# Mutating an antibody against a Rhodobacterales HTH-like protein

The starting design was an antibody Fv modelled against two acidic helical stretches of an HTH-like domain-containing protein from Rhodobacterales. All structures and binding effects described here came from prediction, not from laboratory measurement.

Target: MLASELAEILTERCAAAEKREKVVAIHPAGIEFANELVGQPINEIAEIGTGHASYGTEIRKGIRLARFVALRG

Starting design: VH: EVHLVESGGGLVQPGRSLRLSCAASGFDFSARKMHWVRQAPGKGLEWVSDIFPSTGRTGYADSVKGRFTVSRDNAKNSLYLQMNSLRGEDTAIYYCAKGPKPKRGVPSLIMDVWGQGTTVTVSS VL: DIQMTQSPILLSASVGDRVTITCRASQSIRRFLNWYQQRTNGSPRLLIYAASNLQSGVPSRFSGSGSGTDFTLTINSLQPDDEADYYCQQYVVLSSYTFGAGTRLEIK

The two are predicted to dock like this:
Amino acid sequence: MLASELAEILTERCAAAEKREKVVAIHPAGIEFANELVGQPINEIAEIGTGHASYGTEIRKGIRLARFVALRG
Amino acid sequence: EVHLVESGGGLVQPGRSLRLSCAASGFDFSARKMHWVRQAPGKGLEWVSDIFPSTGRTGYADSVKGRFTVSRDNAKNSLYLQMNSLRGEDTAIYYCAKGPKPKRGVPSLIMDVWGQGTTVTVSS
Amino acid sequence: DIQMTQSPILLSASVGDRVTITCRASQSIRRFLNWYQQRTNGSPRLLIYAASNLQSGVPSRFSGSGSGTDFTLTINSLQPDDEADYYCQQYVVLSSYTFGAGTRLEIK
């Protein structure tokens, strides 16, 4: 919903993930928050949340998938 | 040790321009969000501007929008503030501040280290 | 614009006292609030981030609480070095940060 809140969620997921699992931890956020991410500065949110603006690409892939899939509970 | 050192302040007449610099050391400057914050004599803190490290997006307070331009030179570990069309109300100490590396519970939006400031006086 | 209102403007207390400074936002900022300390002739120093998290190197007698619109900075067992100006600051919207007007804490 808020850009700072979305960034905080990404920070938590990156911190919890092993180094080789960072992308896997971030990708589902695009699926989960697809509606909240509409119109948001995705690369900046990724940068302040993870230190990597390029994870914005993985978040957008998740947004595109959101109409086909849902995350398990 | 993290250091931020502002310079370029001085006495200028209204309508003139001034360029502030902030020299950074002791951290990966190219990976950190940077801010300018000012404090008028006897007053509180006012956020002025920020710049994102990778995307280069800039933001400005309404009071300076259109007159001030923030920039960075990652090769020189330096942050700049170009201040045009200066007014009396721009008189202040100007601080640079950095955002932290993102980590659990610490988003990169906070200002965790500040410089000592440089004084700008705009007087006719 | 999100307005940040601090109270009191001036607070006078003795060493050892427990003091409380409040900050109110004009709309919900959730937990996205910082507290800064600025001693006379000094630069601002981050004390508390995300309403309640103590910054590294800050004494544990400082604490923060609150969410939404009402926030509190508490200093337990006041020390002489705590004489300073204190500012709250919201960071809920990117590139739109506002500070409170400040609270001056004086030690008797």

Numbering is sequential along each chain. Binder residues carry HC (heavy chain) or LC (light chain), and unprefixed residues belong to the target.

The light chain covered the target's N-terminal end, where LC Arg30 and LC Arg31 formed salt bridges with Glu5 and Glu8. CDR-H2 lay against Glu44 and Glu47, CDR-H3 reached Glu12, and both chains met at Ile48. Each step mutated the template, meaning the best design so far.

## The light chain around target Ser4

Adding HC Ser54→Asp + HC Gly105→Ala + LC Tyr91→His was expected to make binding weaker. The variant could not be placed reliably, so its contacts were unknown. HC Ser54 had hydrogen-bonded to Glu47 through its backbone, and an aspartate there may have repelled that glutamate.

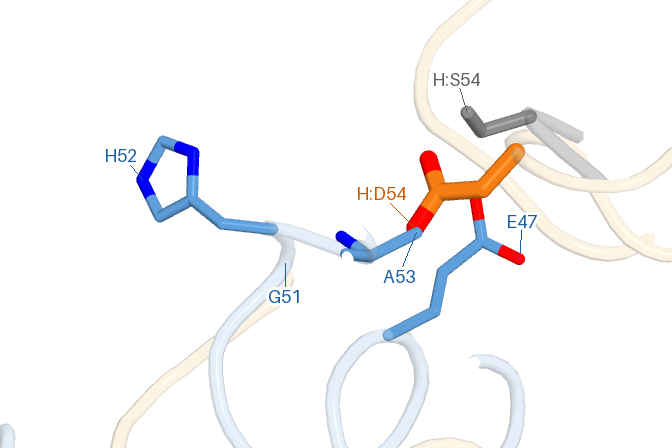
HC Ser54→Asp near target Glu47, overlaid on the earlier pose, with the old side chain gray, the new one orange and target residues blue. The close-ups each come from a single predicted structure, whose polar contacts are dashed; the description keeps to bonds found in a majority of the models.

In our computational screen, LC Phe32→Asn was predicted to strengthen binding, and it became the template. The ring had rested against Ser4, Glu5 and Glu8, whereas the small amide hydrogen-bonded to Ser4. That bond may have helped, but the LC Arg31 salt bridge and the LC Tyr91 bond to Ser4 disappeared, so the contacts explained the gain poorly.

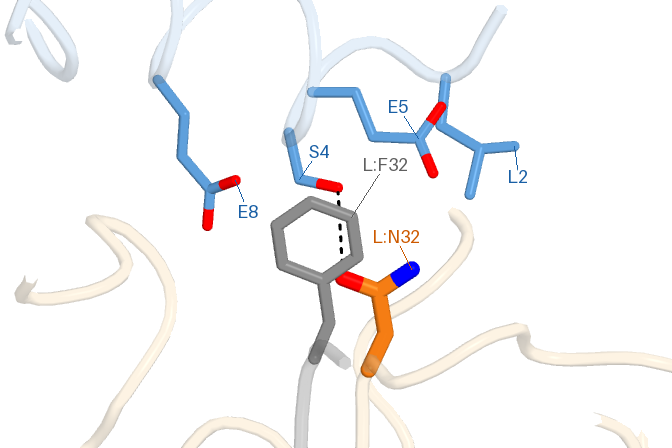
LC Phe32→Asn beside target Leu2, Ser4, Glu5 and Glu8.

Relative to the template, LC Asn32→Tyr + LC Val92→Gly + LC Ser96→Pro gave a better predicted binder and was carried forward. The tyrosine covered Leu2, Ser4, Glu5 and Glu8 and hydrogen-bonded to Glu8. The glycine gave up valine's contact with Leu2 but bonded backbone to backbone with Ser4, perhaps because the loop could settle closer. LC Tyr91 regained its Ser4 bond, while LC Pro96 made no lasting contact. No single mutation could be credited.

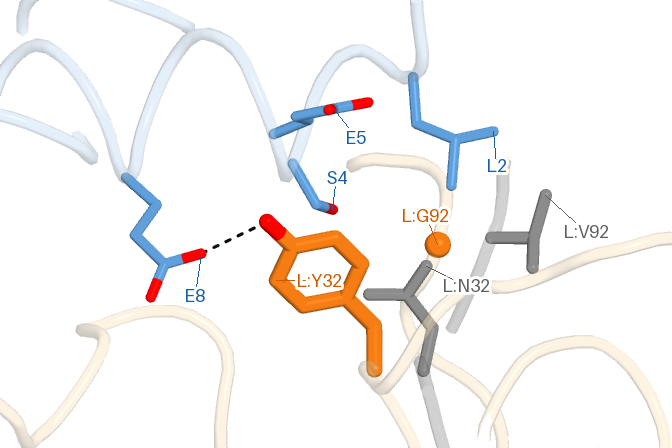
LC Asn32→Tyr + LC Val92→Gly around target Leu2, Ser4, Glu5 and Glu8.

## CDR-L1, CDR-L3 and the heavy-chain flank

Introducing HC Ser54→His + LC Tyr32→Phe + LC Leu94→Ile was expected to loosen binding. The histidine kept the backbone bond to Glu47 and leaned against that residue, but phenylalanine, lacking a hydroxyl, lost the bond to Glu8. The isoleucine traded Glu44 and Ile45 for Pro41 and Ile48, and HC Arg57 lost a salt bridge with Glu44.

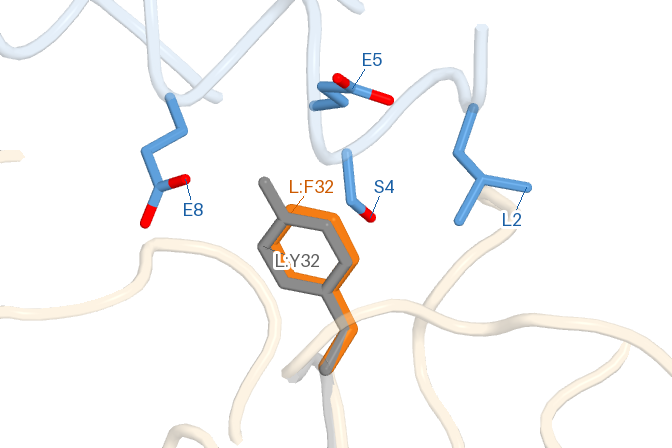
LC Tyr32→Phe beside target Leu2, Ser4, Glu5 and Glu8.

Screened alone, LC Leu94→Ile was predicted to weaken binding greatly. Leucine had fitted against Ala3, Glu44 and Ile45, and the variant had no dependable pose. Isoleucine branches closer to the backbone and may have suited this space less well, although the penalty had been milder in the previous combination.

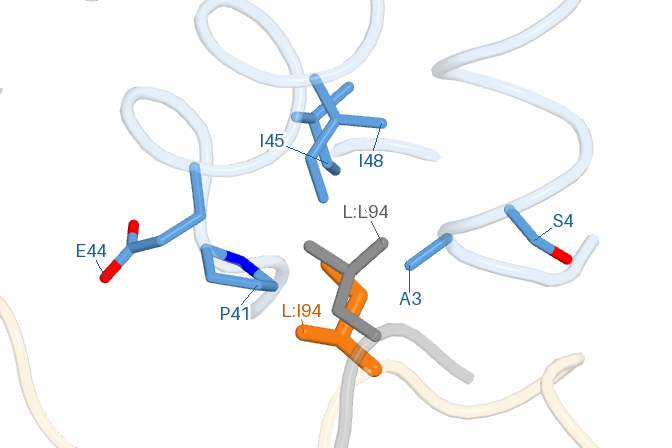
LC Leu94→Ile among target Ala3, Pro41, Glu44, Ile45 and Ile48.

Compared with the template, HC Ser30→Asp + HC Ser54→His + LC Tyr32→Phe made a poorer predicted binder. HC Asp30 found no stable partner, and the histidine again lay against Glu47. The hydroxyl bond to Glu8 was lost, and LC Leu94 shifted from Glu44 and Ile45 toward Pro41. Either change might have contributed.

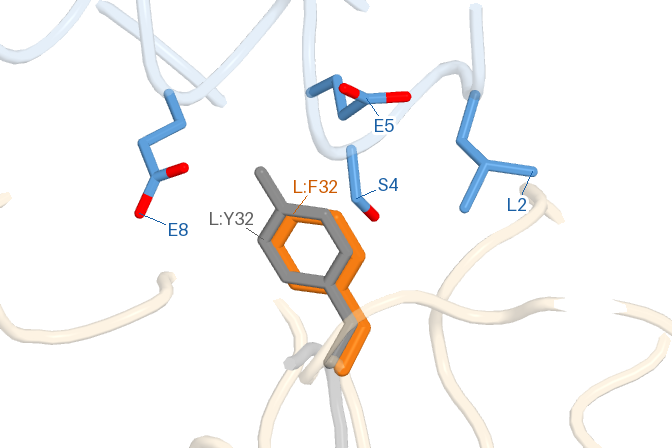
LC Tyr32→Phe with target Leu2, Ser4, Glu5 and Glu8.

Adding HC Lys33→Ile + LC Ser28→Arg + LC Tyr32→Phe was expected to make binding much tighter, and this variant became the template. HC Ile33 only grazed Ile48, where lysine had packed, and LC Arg28 stayed as marginal to Leu2 as serine had been. The phenylalanine kept the ring contacts without the Glu8 bond, so that bond was evidently dispensable here.

Meanwhile, HC Phe52, HC Ser54 and HC Thr55 all gained contact with Glu47. Replacing the lysine may have let CDR-H2 settle, and arginine may have complemented the target's negative charge, but the mutated residues' own contacts did not explain so large a gain.

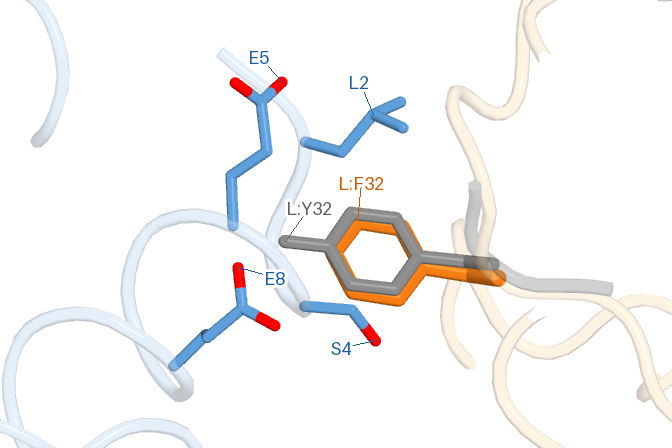
LC Tyr32→Phe facing target Leu2, Ser4, Glu5 and Glu8.

## The target's glutamates and their neighbors

In the screen, HC Ser54→Val + HC Arg57→Asp + LC Arg30→Tyr was predicted to weaken binding sharply, and no trustworthy pose emerged. HC Arg57 had rested on Glu44, and LC Arg30 had paired with Glu5 and Glu8. Removing both positive charges while adding a negative one probably suited this acidic surface badly.

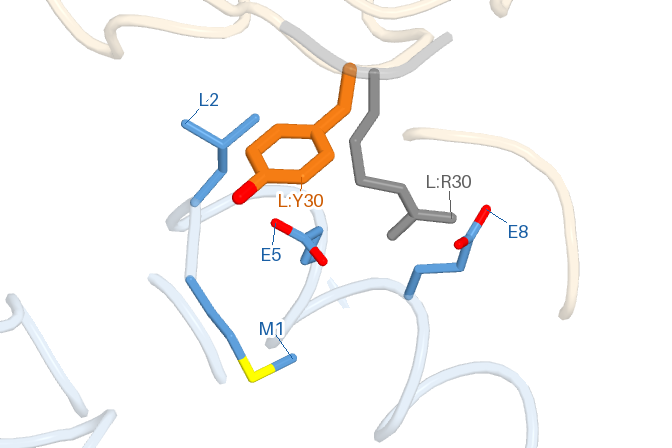
LC Arg30→Tyr, overlaid on the earlier pose, near target Leu2, Glu5 and Glu8.

Against the template, HC Pro102→Gly + HC Arg104→Lys + LC Arg28→Ser yielded a poorer modelled binder. Proline had touched Gly49 and Thr50, and HC Arg104 had reached Ala15 and formed a salt bridge with Glu12. Neither replacement held a steady contact, suggesting that charge alone could not anchor a more flexible loop. LC position 28 remained peripheral.

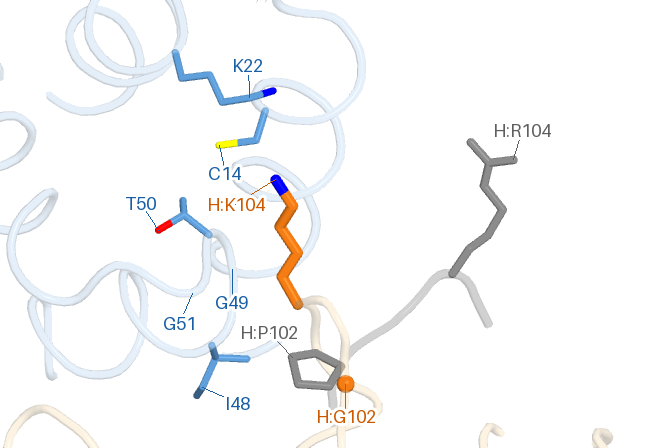
HC Arg104→Lys + HC Pro102→Gly near target Lys22, Gly49 and Thr50, with the old binder overlaid on the new pose.

Introducing LC Arg28→Ser + LC Gly92→Val + LC Val93→Thr was expected to make binding weaker. The restored valine kept the backbone bond to Ser4 and touched Leu2, while the other two positions only brushed the target. However, LC Phe32 lost Leu2 and LC Leu94 lost Ala3, possibly because the added bulk displaced them.

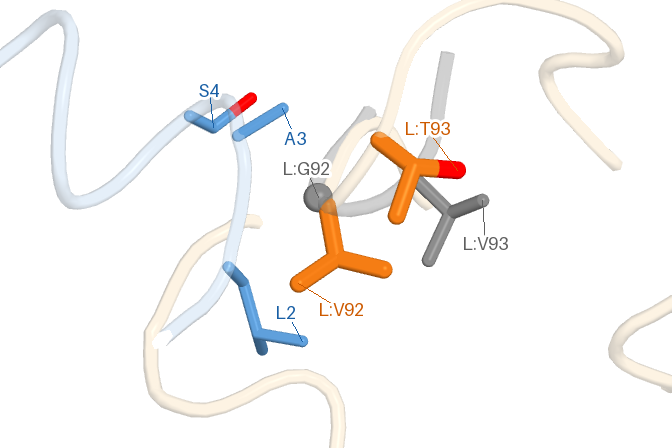
LC Gly92→Val + LC Val93→Thr beside target Leu2, Ala3 and Ser4.

Screened by itself, HC Arg57→Lys was predicted to weaken binding. Lysine still lay against Glu44, and HC Thr55 even gained a hydrogen bond there, so the contacts offered no explanation. Since charge was conserved, arginine's longer reach or flat guanidinium group may have mattered.

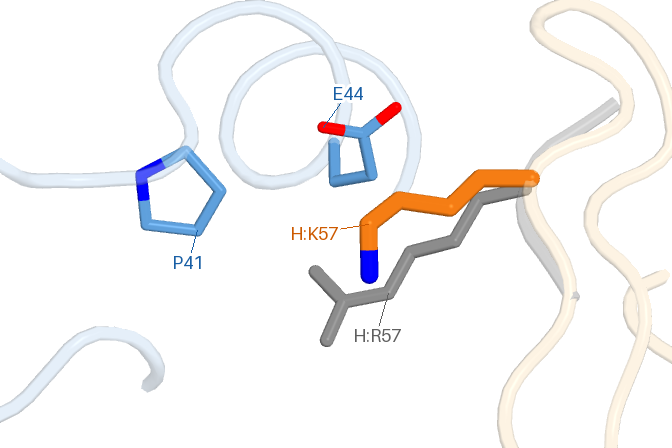
HC Arg57→Lys near target Pro41 and Glu44.

Relative to the template, HC Ser54→Lys + LC Arg31→Asn + LC Phe32→Arg made a far poorer predicted binder. The lysine preserved the Glu47 contacts. LC Arg32 bonded to Ser4 and took over the Glu8 salt bridge from LC position 31, but no longer covered Leu2. LC Tyr91 lost its Ser4 bond, and LC Gly92 exchanged its backbone-to-backbone bond for another link to Ser4. The new polar contacts apparently could not compensate.

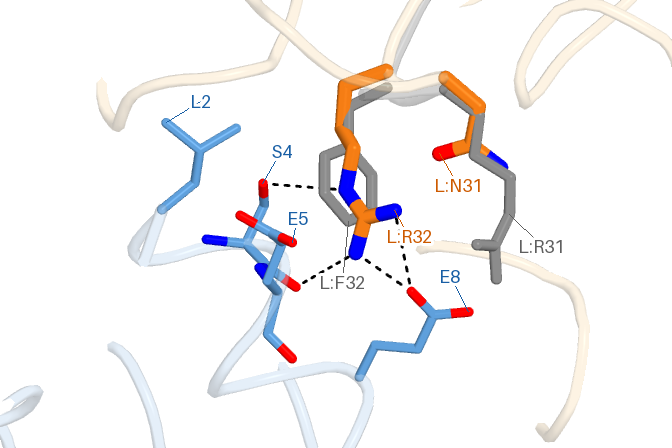
LC Phe32→Arg + LC Arg31→Asn facing target Leu2, Ser4, Glu5 and Glu8.

## Both chains around target Ile48 and Glu5

Adding HC Thr55→Ser + LC Phe32→Tyr + LC Leu94→Phe was expected to make binding much weaker. Serine kept the bonds to Glu47 but, without threonine's methyl group, lost the packing against Asn43 and Glu44. Tyrosine recovered its Glu8 bond, and LC Phe94 spread beyond Ala3 and Ile48 onto Ser4, Pro41, Glu44 and Ile45. That broader contact may have reflected crowding rather than a good fit.

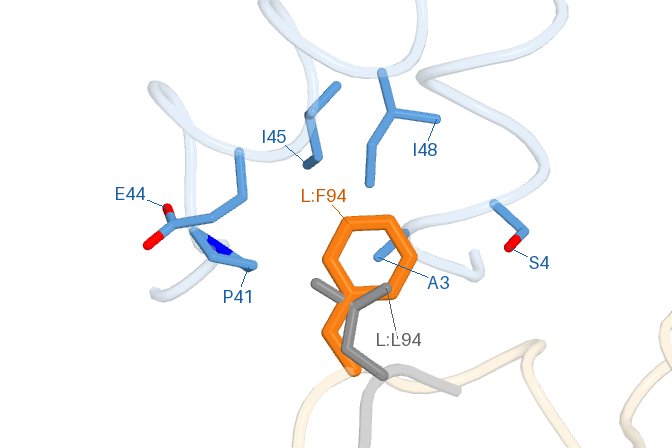
LC Leu94→Phe among target Ala3, Ser4, Pro41, Glu44, Ile45 and Ile48.

In our screen, HC Ser54→Arg + HC Ser108→Tyr + LC Arg30→Tyr was predicted to weaken binding severely. The variant's placement was too uncertain to assign contacts. HC Ser108 had bonded to the Ile48 backbone, where a large ring may not have fitted, and LC Tyr30 lacked the charge to pair with Glu5 and Glu8.

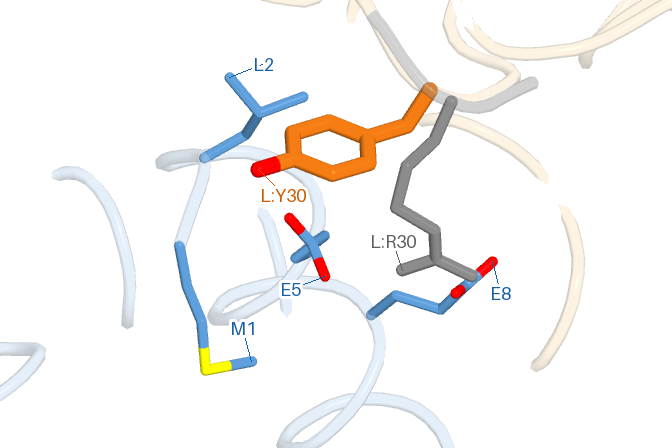
LC Arg30→Tyr beside target Glu5 and Glu8, with the variant superimposed on the earlier pose.

Compared with the template, LC Arg30→Tyr + LC Tyr91→Phe + LC Leu94→Ile gave a much poorer modelled binder. LC Tyr30 hydrogen-bonded to Glu5, but the salt bridges were gone. LC Phe91 kept the backbone bond to Ser4, and LC Ile94 touched Glu44 as well as Ala3 and Ile48. The lost charge was a plausible cause, although the isoleucine alone had been costly in an earlier step.

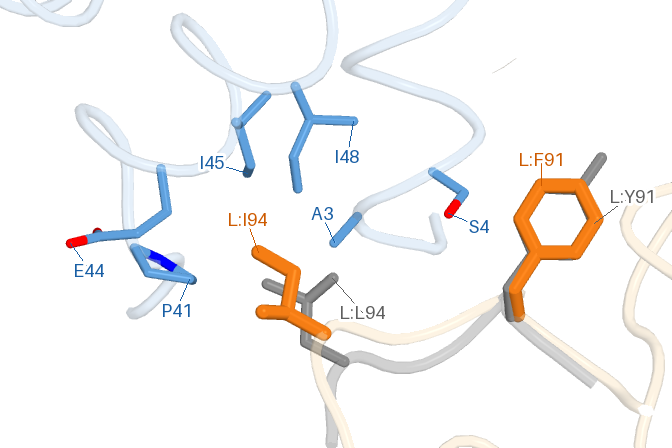
LC Leu94→Ile + LC Tyr91→Phe near target Ala3, Ser4, Glu44 and Ile48.

Introducing HC Pro53→Asp + HC Thr55→Ile + LC Tyr91→Arg was expected to loosen binding greatly, and it left no reliable pose. The aspartate put a negative charge where proline had met Glu47, and isoleucine lacked threonine's hydroxyl for bonding to that glutamate. The arginine may also have disturbed the loop beside Ser4.

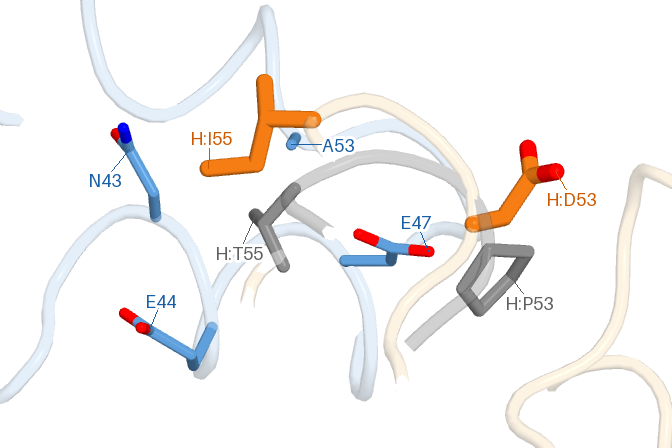
HC Thr55→Ile + HC Pro53→Asp beside target Asn43, Glu44 and Glu47.

In the screen, HC Pro102→Ser + HC Ser108→Met + LC Gly92→Phe was predicted to weaken binding substantially. HC Ser102 left Gly49 and Thr50 to bond with the Ile48 backbone, while HC Met108 gave up such a bond to lie against Glu47 and Ile48. LC Phe92 reached Leu2 and Glu5 but lost the backbone-to-backbone link with Ser4. CDR-H2 also shed contacts with Glu47, suggesting that the larger side chains had pushed the partners out of register.

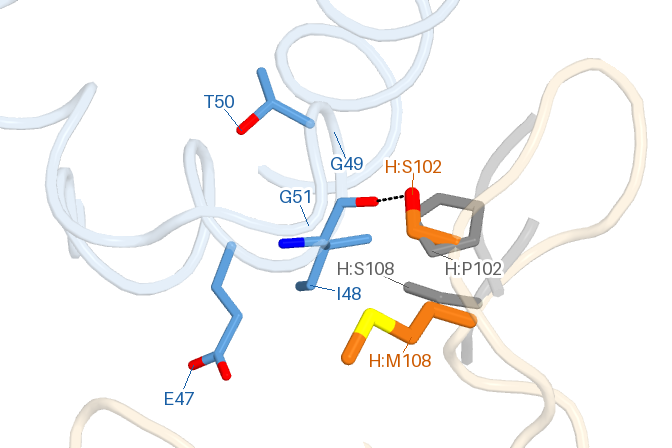
HC Pro102→Ser + HC Ser108→Met along target Glu47 to Gly51.

## The whole interface

The best design was the template formed in the seventh step, predicted to bind far better than the start, with moderate confidence in its modelled interface. It carried HC Lys33→Ile + LC Ser28→Arg + LC Val92→Gly + LC Ser96→Pro, with LC position 32 back at phenylalanine. None of these four mutations was tested alone.

Final design: VH: EVHLVESGGGLVQPGRSLRLSCAASGFDFSARIMHWVRQAPGKGLEWVSDIFPSTGRTGYADSVKGRFTVSRDNAKNSLYLQMNSLRGEDTAIYYCAKGPKPKRGVPSLIMDVWGQGTTVTVSS VL: DIQMTQSPILLSASVGDRVTITCRASQRIRRFLNWYQQRTNGSPRLLIYAASNLQSGVPSRFSGSGSGTDFTLTINSLQPDDEADYYCQQYGVLSPYTFGAGTRLEIK

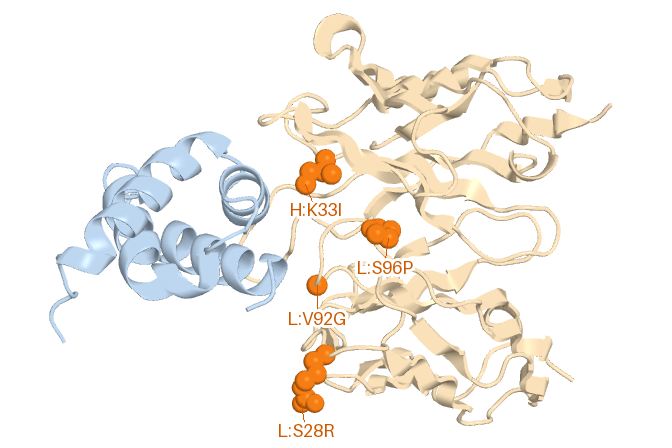
The final complex, with the target pale blue, the binder pale orange and side chains that differ from the start as orange spheres.

The predictions favored arginines facing the target's glutamates: LC Arg30 and LC Arg31 at Glu5 and Glu8, HC Arg104 at Glu12, and HC Arg57 at Glu44, where even lysine fell short. Around Ser4, they favored backbone hydrogen bonds from LC Tyr91 and a compact LC Gly92. Nearby, LC position 32 accepted neutral phenylalanine, tyrosine or asparagine, depending on context.

Around Ile48, the preferred design used hydrophobic HC Phe52, HC Leu109 and LC Leu94, with small, polar HC Ser108 bonding to the target's backbone and HC Pro102 resting just beyond. HC Pro53, HC Ser54 and HC Thr55 held Glu47.

The clearest single change to avoid was isoleucine at LC position 94. Less directly, the combined mutations argued against acidic residues in CDR-H2, removing the interface arginines, and bulky replacements for HC Ser108, LC Gly92 or LC Leu94.